The target is a cation antiporter from Methanococcales: MRLLATIGYLAVLIKAITESWVDVVRRSINGKIEPQIIEMESIIENPTGLILLSWSITATPGTLVIDLLPEERKLKVAVISPRSREDIVPFEPYIKKMFD

The starting antibody Fv, with its heavy (H:) and light (L:) chains each numbered sequentially: VH: EVQLVESGAEVKKPGSSVKVSCKASGYIFLAYSIHWVRQAPGQGLEWMGGINPAYEKTYYAQKFQGRVTITADESTSTAYMELSSLRSEDTAVYYCARYEYYGGHSLGVWGQGTTVTVSS VL: QSALTQPASVSGSLGQSVTISCTGTSSDDGRYYYVSWYQQHPGKAPNLMIYEDNRASGVSNRFSGSKSGNTASLTISGLQAEDEADYYCSSYGIDHTFVFGGGTKLTVL

Co-folded model of the target and the binder:
């Protein structure tokens, strides 16, 4: 179960990085950016999982964790364009399966 | 190749329900949301709802709230849309489509459509 | 709440250009609307043509999209007979909802 979740996490992370890189390059060329800071509450309860989530978001081009409040499971994420919460963290459910 | 293949046409009586399937292939099923759009004869496209299978989270148009149930089965890579309390006005082609986050929040891949006919 | 208004029909001659408008009335100002354009031939599923100002994969460079304020526009240059179809705009809200315009029938004269 956790091994399969880890494999799923890696697959989704690689996909997210690749597609985000393409998106950021496209926006860098056309100038269509609207930088925002969004605050989100994670579904992950384990603090180590929250740290992995933060690193995963920051490793994804176009998103950056600028603050982490582990006790409240809250993150502040800078995004290059308006994004929904579920769209910036496609790997979050896999991390939850790995640690919770 | 990314594909969405829907179930076959259905003829239903008023008051019954219909469940349309949408089998996905060629991509990581949990990585994308699936949405449902219908089109009555001679009419435009009407969004019904969708599902994010990774979060098991559903979204419904207000018009269909309470009558539509959207589900997903990861093991078969299949999304389902069930519409209950059918009326003749529900006669339409029902499409599933894949949400494209990095494609401008669009619906980039469409199923072939399932014709549902509601007649007495 | 949100609605997208398209003209019911537009027409143009072979080789000319046409523009189809899509105007939103927004309960939240429309600032976060992502607008896409779909082409639908009779009896077929819709095809994504334009998302924001980008062409979908395999779409001819005769198709272009733009947006100014609450109005998005699809422009088809060098009209061909095959362009005769129904065209829909859509918007996406960050609440994961879609709204479609009423559709525009393009007739190529």
């Amino acid at each position: 179960m956790r091994l399969l979740a880890t494999i799923g996490y890696l697959a989704v992370l690689i996909k997210a990085i690749t597609e985000s890189w393409v998106d950021v390059v496209r926006r860098s060329i056309n100038g269509k950016i609207e930088p925002q800071i969004i605050e989100m509450e994670s579904i992950i309860e384990n603090p180590t999982g929250l740290i992995l989530l933060s690193w995963s978001i920051t490793a994804t081009p176009g998103t950056l964790v600028i603050d982490l409040l582990p006790e409240e499971r809250k993150l502040k994420v800078a995004v290059i364009s308006p994004r929904s919460r579920e769209d910036i963290v496609p790997f979050e459910p896999y991390i939850k399966k790995m640690f919770d | 190749e990314v594909q969405l293949v829907e179930s076959g046409a259905e003829v239903k009586k008023p008051g019954s329900s219909v469940k349309v399937s949408c089998k996905a292939s060629g991509y990581i099923f949990l990585a994308y949301s699936i949405h449902w759009v219908r089109q009555a004869p001679g009419q435009g496209l009407e969004w019904m709802g969708g599902i994010n299978p990774a979060y098991e989270k559903t979204y419904y148009a207000q018009k269909f709230q309470g009558r539509v149930t959207i589900t997903a089965d990861e093991s078969t890579s299949t999304a389902y849309m069930e519409l209950s309390s059918l009326r003749s006005e529900d006669t339409a082609v029902y499409y599933c489509a894949r949400y494209e986050y990095y494609g401008g929040h669009s619906l980039g891949v469409w199923g072939q459509g399932t014709t549902v006919t509601v007649s007495s | 709440q949100s609605a997208l208004t398209q003209p019911a029909s537009v027409s143009g001659s072979l080789g000319q250009s046409v523009t189809i408008s899509c105007t939103g009335t927004s309960s939240d100002d429309g600032r976060y609307y992502y607008v896409s354009w779909y082409q639908q031939h009779p009896g077929k599923a819709p095809n994504l043509m334009i998302y924001e100002d980008n062409r979908a994969s395999g779409v001819s460079n005769r198709f272009s999209g733009s947006k100014s304020g609450n109005t998005a526009s699809l422009t088809i240059s060098g009209l061909q007979a095959e362009d005769e179809a129904d065209y829909y705009c859509s918007s996406y809200g960050i609440d994961h909802t879609f709204v479609f315009g009423g559709g525009t029938k393009l007739t190529v004269l």

All structures and binding effects described here are predicted by computation, and none has been measured.

What does L:H96N do in CDR-L3? The variant is predicted to bind more tightly and becomes the reference, the design that new variants build on and are compared with. L:His96 lies against the target's Ser84 and Glu86 and hydrogen-bonds to both. Asparagine keeps both bonds with a smaller side chain, while H:Lys57 settles against Glu86 and L:Tyr51 gains a hydrogen bond to target Arg26. A compact amide may supply the polar partners this spot needs with less crowding than a ring.

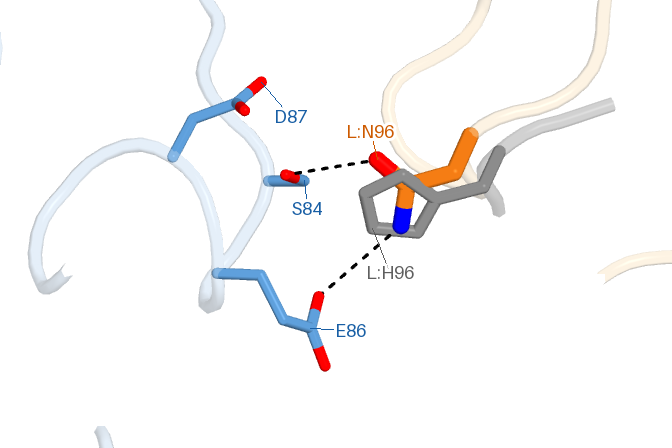
L:H96N beside target Ser84, Glu86 and Asp87, with the old side chain in gray, the new one in orange and target residues in blue. These views use one predicted model apiece and draw its polar contacts as dashes; a bond that most other predictions lack is treated as absent in the text.

How does the antibody respond to L:Y34F with L:I94Q? Predicted binding is far weaker, so the reference stands. In CDR-L1, L:Tyr34 rests on target Pro82 and hydrogen-bonds to its backbone and to Ser81, while L:Ile94 in CDR-L3 covers Pro82 and Arg83. Phenylalanine lacks the hydroxyl for those bonds, and glutamine makes a hydrophobic contact polar. Either could be costly, but the variant cannot be placed reliably on the target, so its contacts are unknown.

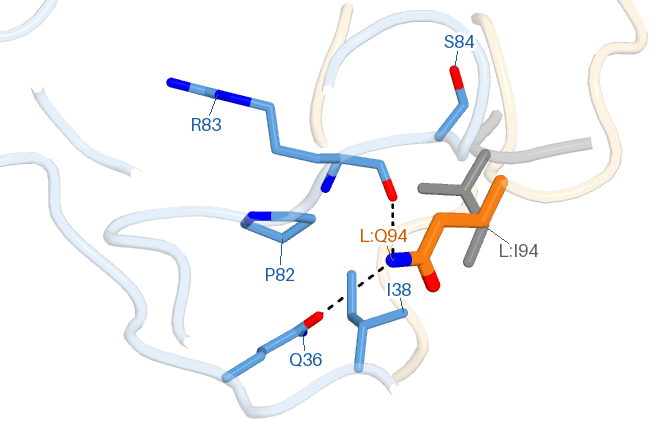
L:I94Q with target Gln36, Ile38, Pro82, Arg83 and Ser84.

What happens with H:H105G in CDR-H3? The modelled interface deteriorates, and the substitution is dropped. H:His105 only grazes target Pro82, Arg83 and Asp87, and glycine makes no lasting contact. The larger change is around target Glu86, which gains hydrogen bonds from H:Ser33 and H:Asn52 but loses its salt bridge to H:Lys57 and its contact with H:Tyr55. The histidine may help hold the binding loops in an arrangement that flexible glycine loosens.

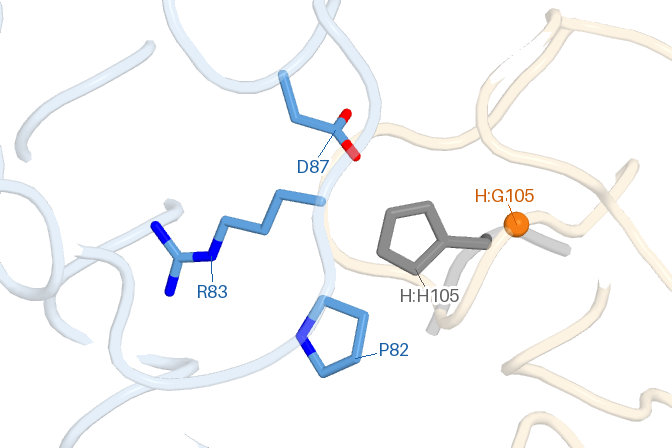
H:H105G near target Pro82, Arg83 and Asp87.

And H:Y55R together with L:Y34N? This pair is predicted to diminish binding sharply and is set aside. In CDR-H2, H:Tyr55 lies against target Glu86, Glu92 and Pro93 and hydrogen-bonds to Arg85, Glu92 and the backbone of Val89. Arginine could complement the glutamates, but it also brings positive charge near Arg85 and removes the ring. Asparagine is probably too short to reproduce the bonds of L:Tyr34. No dependable binding geometry emerges, and the two effects cannot be separated.

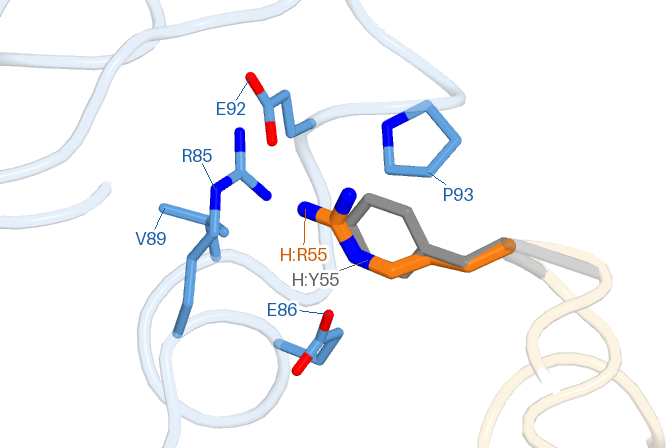
H:Y55R laid onto the reference's pose, with target Arg85, Glu86, Val89, Glu92 and Pro93.

What comes of combining H:Y55I with L:N96H? The variant is predicted to bind more weakly, and neither substitution is kept. H:Ile55 only brushes target Ile43, Arg85, Glu86 and Pro93, with none of the tyrosine's hydrogen bonds. The returning L:His96 touches Glu86 but here bonds to neither it nor Ser84. New hydrogen bonds from H:Asn52 and H:Tyr59 to Glu86 apparently fail to compensate. Since the pair also undoes an earlier gain, isoleucine cannot take all the blame.

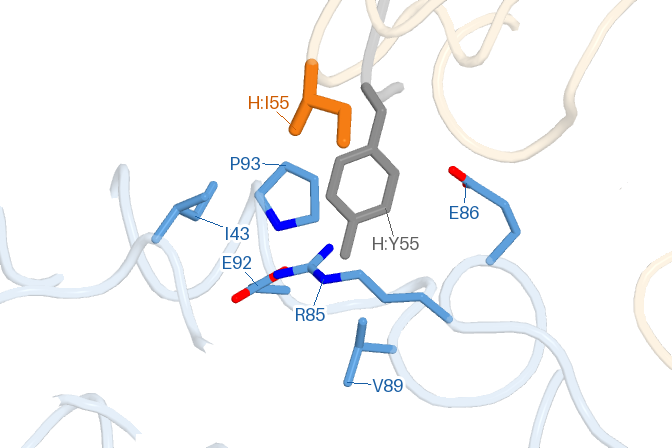
H:Y55I among target Ile43, Arg85, Glu86, Val89, Glu92 and Pro93.

How does H:Y99T fare in CDR-H3? It is predicted to diminish binding, so the tyrosine stays. H:Tyr99 leans on target Asp87 and hydrogen-bonds to it, whereas threonine has no stable contact. Nearby, H:Tyr101 loses its hold on target Arg83, and L:Glu52 ends up close to the similarly charged Asp23 of the target. Threonine has a hydroxyl too, but it seems to take the length of tyrosine to deliver one to the carboxylate.

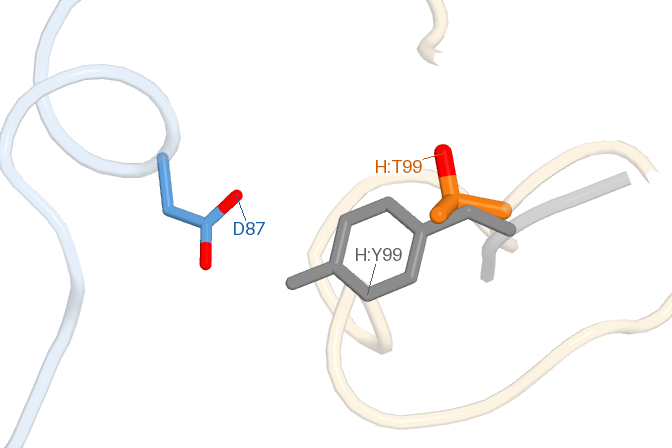
H:Y99T and target Asp87.

What if L:Y34M is paired with L:I94W? The modelled interface deteriorates severely, leaving the reference unchanged. Methionine cannot replace the tyrosine's hydrogen bonds to target Ser81 and the Pro82 backbone, and tryptophan may be too bulky for the isoleucine's place against Pro82 and Arg83. These are inferences from the old contacts, because the variant has no trustworthy position on the target.

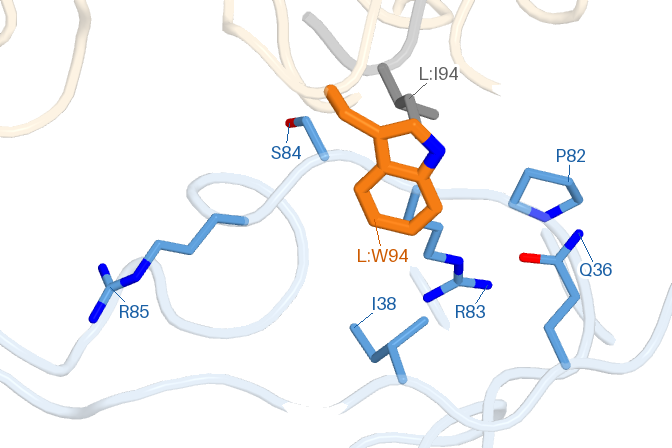
L:I94W with target Gln36, Ile38 and Pro82 through Arg85.

What is the effect of H:L30Y with L:Y33G, one in each chain's first CDR? The variant is predicted to bind much more weakly and is discarded. H:Tyr30 meets target Tyr94 more fully than leucine does. Glycine, however, gives up everything L:Tyr33 provides: hydrogen bonds to target Arg27 and the Lys32 backbone, and contact with Glu34, Ser81 and Pro82. Neighbouring L:Tyr34 also stops resting on Pro82. Losing a ring that bridges two stretches of the target is the likelier cause, though neither substitution is tested alone.

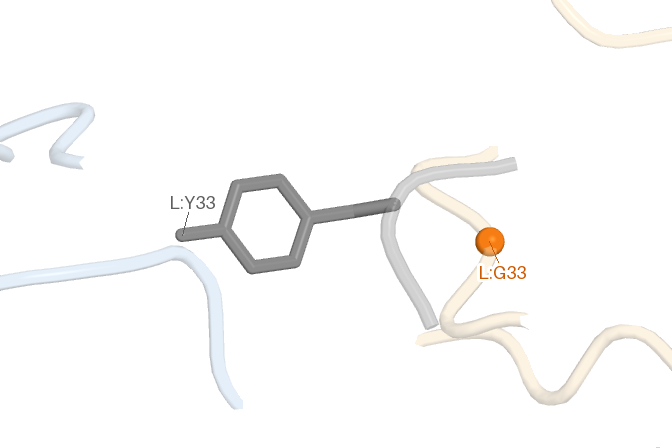
L:Y33G with the old binder laid onto the new pose and no target residue near enough to draw.

Where do H:A31M and H:Y59M lead? Together they are predicted to boost binding, and this variant becomes the reference. In CDR-H1, H:Ala31 reaches only target Lys15, while methionine extends along the helix to Ala11 and Val12 as well. In CDR-H2, H:Met59 gives up the tyrosine's faint contact with target Glu86, and elsewhere the bond from L:Tyr51 to Arg26 disappears. Covering more nonpolar helix surface plausibly explains the gain, although the result belongs to the pair.

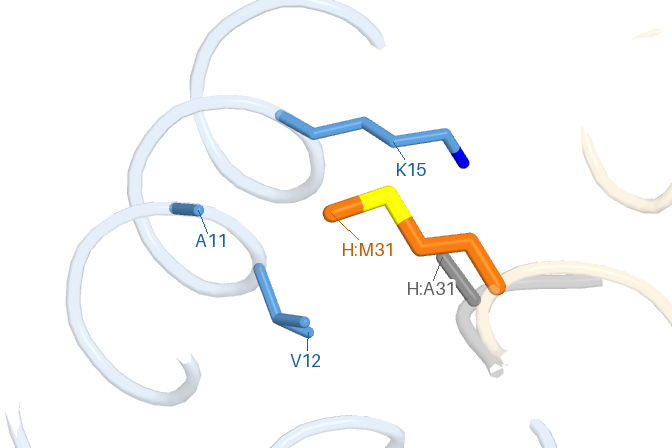
H:A31M beside target Ala11, Val12 and Lys15.

What about H:Y99H and H:Y102F, both in CDR-H3? Predicted binding falls steeply, and both tyrosines are retained. Histidine may be too short to reproduce the bond from H:Tyr99 to target Asp87. H:Tyr102 lies along target Ala16, Glu19 and Ser20, making a hydrogen bond to Ser20 that a phenylalanine side chain cannot form. The modelled complex is too uncertain to show which loss matters, but the threonine variant already suggests that H:Tyr99 is sensitive to replacement.

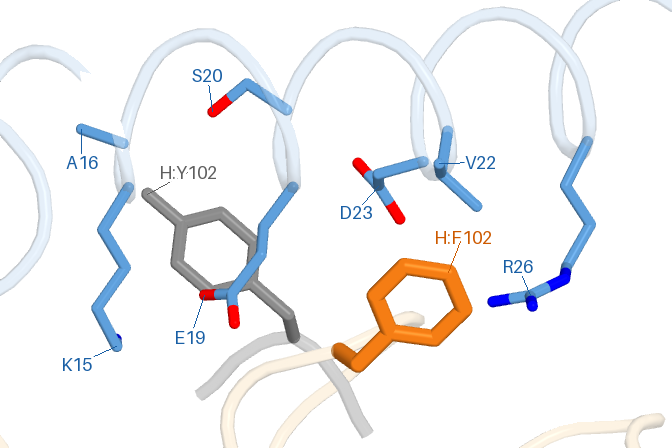
H:Y102F laid onto the reference's pose, with target residues including Ala16, Glu19, Ser20 and Asp23.

How does H:H105G behave in the current reference? Once again the variant is predicted to bind more weakly, and histidine stays. Its light contacts with target Pro82, Arg83 and Asp87 vanish, and this time the antibody shifts on the target. H:Ser33 gains a hydrogen bond to Glu86 and H:Tyr99 one to Ser84, but Glu86 again loses the H:Lys57 salt bridge and its contact with H:Tyr55. The repeated pattern supports an indirect, structural role for H:His105.

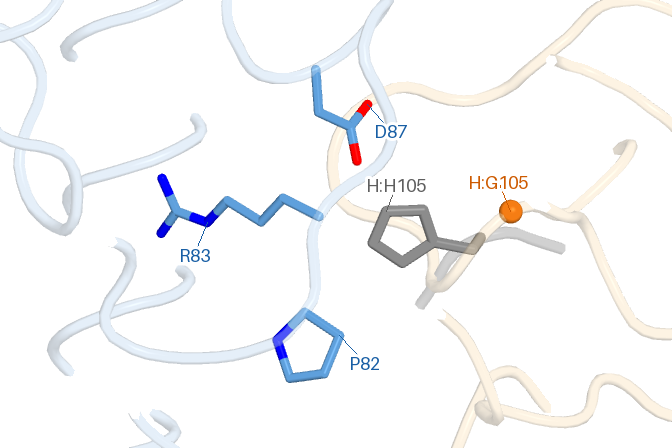
H:H105G with target Pro82, Arg83 and Asp87.

What follows from H:Y101F plus the framework substitution L:Y51I? Predicted binding is about the same, so the reference holds. H:Phe101 loses the hydrogen bond to target Arg83, yet its ring stays against Arg83 and Asp87 and also meets Glu19. L:Ile51 gives up only a marginal contact with target Arg26. The ring of H:Tyr101 may therefore matter more than its hydroxyl. L:Tyr33 also loses its bonds to target Arg27 and Lys32, and the contacts do not explain why that is tolerated.

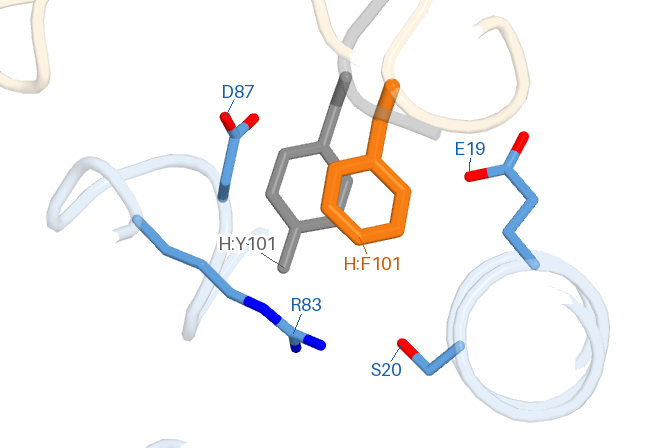
H:Y101F among target Glu19, Ser20, Arg83 and Asp87.

How do H:Y102R and L:N54Q work out together? The modelled interface neither improves nor deteriorates appreciably, and the pair is not adopted. H:Arg102 keeps contact with target Glu19 but loses Ala16 and Ser20, while H:Tyr101 picks up Glu19. In CDR-L2, L:Gln54 sits against target Arg26 as the asparagine does. The bond from H:Tyr102 to Ser20 thus looks dispensable, perhaps because a positive side chain near Glu19 offsets its loss, though no salt bridge appears.

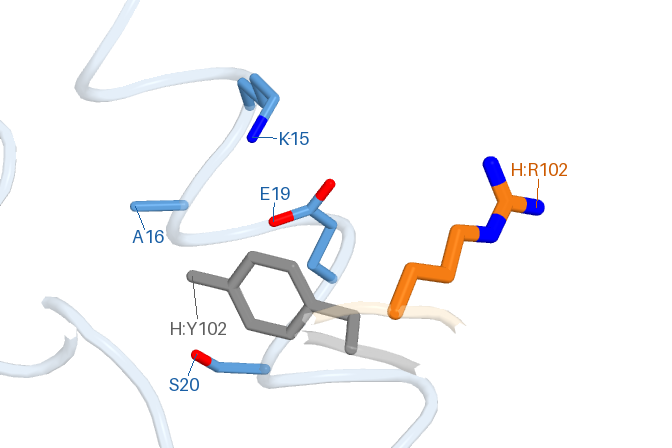
H:Y102R beside target Lys15, Ala16, Glu19 and Ser20.

What do H:M59Y and H:G103F bring? The modelled interface improves, and both pass into the reference. The restored H:Tyr59 only skims target Glu86, and neither H:Gly103 nor H:Phe103 has a persistent target contact, so direct contacts do not explain the gain. Their CDR-H3 neighbours do change: H:Tyr101 gains contact with target Glu19 and a hydrogen bond to Ser20, while H:Tyr102 trades Ser20 for Val22. Replacing glycine may steady the loop against this helix, but neither substitution is isolated.

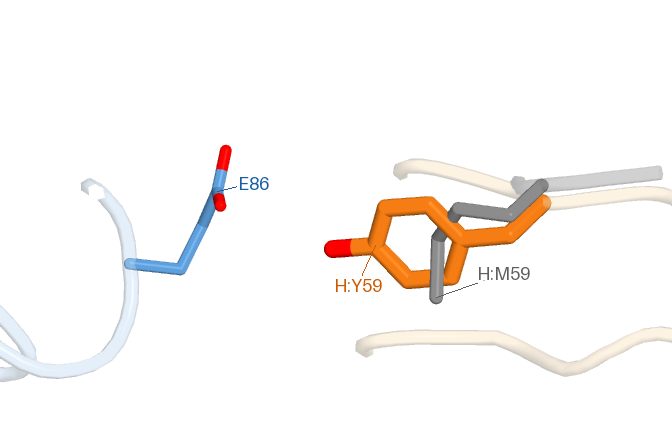
H:M59Y and target Glu86.

What does H:Y102K do on its own? Predicted binding is essentially unchanged, and the reference keeps its tyrosine. H:Tyr102 touches target Glu19 and Val22 and hydrogen-bonds through its own backbone to Arg26, whereas lysine retains only the Glu19 contact. As with arginine, a long, positive side chain seems an adequate alternative beside this acidic residue.

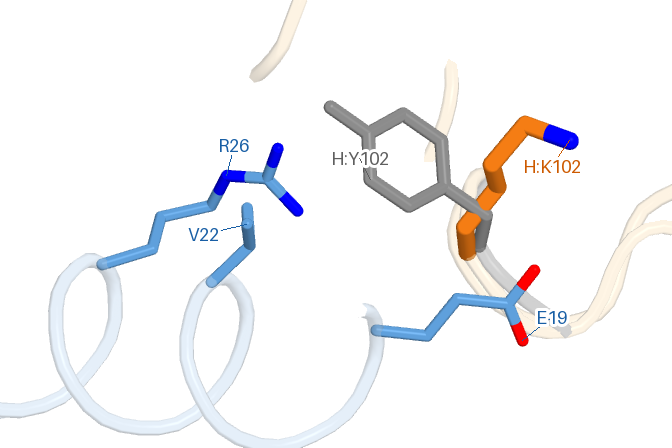
H:Y102K with target Glu19, Val22 and Arg26.

The best design overall carries L:H96N, H:A31M and H:G103F. Its interface is modelled with confidence, and it is predicted to bind far more tightly than the starting antibody.

Its sequence is: VH: EVQLVESGAEVKKPGSSVKVSCKASGYIFLMYSIHWVRQAPGQGLEWMGGINPAYEKTYYAQKFQGRVTITADESTSTAYMELSSLRSEDTAVYYCARYEYYFGHSLGVWGQGTTVTVSS VL: QSALTQPASVSGSLGQSVTISCTGTSSDDGRYYYVSWYQQHPGKAPNLMIYEDNRASGVSNRFSGSKSGNTASLTISGLQAEDEADYYCSSYGIDNTFVFGGGTKLTVL

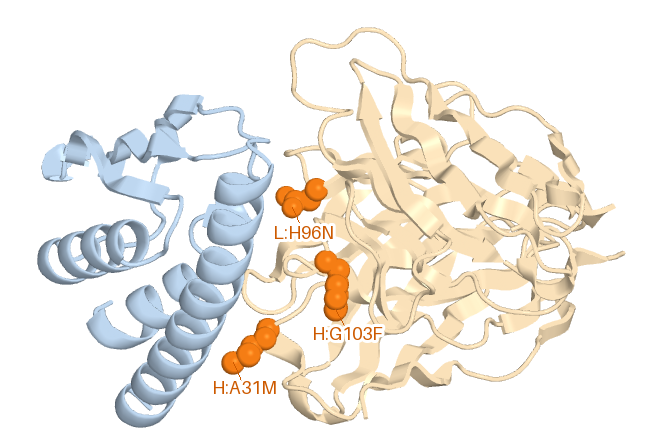
The whole final complex, with the target in pale blue, the antibody in pale orange and side chains that differ from the start as orange spheres.

The predictions favor a binder that meets the target's Ser81 to Pro93 stretch with aromatic rings and well-placed hydrogen bonds. Tyrosine suits H:99 against Asp87, H:55 against Arg85, Glu92 and Pro93, and L:33 and L:34 around Ser81 and Pro82. Every variant replacing one of these is predicted to bind more weakly, although only H:Tyr99 is tested alone. Target Glu86 is well served by a small amide at L:96 and a salt bridge from H:Lys57, with the nonpolar L:Ile94 nearby on Pro82 and Arg83.

Along the target's helical stretch from Ala11 to Val22, the predictions favor a long hydrophobic side chain at H:31 and an aromatic ring at H:101, with phenylalanine at H:103 in the same loop, all on the evidence of paired substitutions. H:102 is more forgiving and accepts tyrosine, arginine or lysine. The predictions argue against shortening the central tyrosines or stripping their hydroxyls, and against glycine at H:105, where even a side chain with little target contact appears to support its neighbours.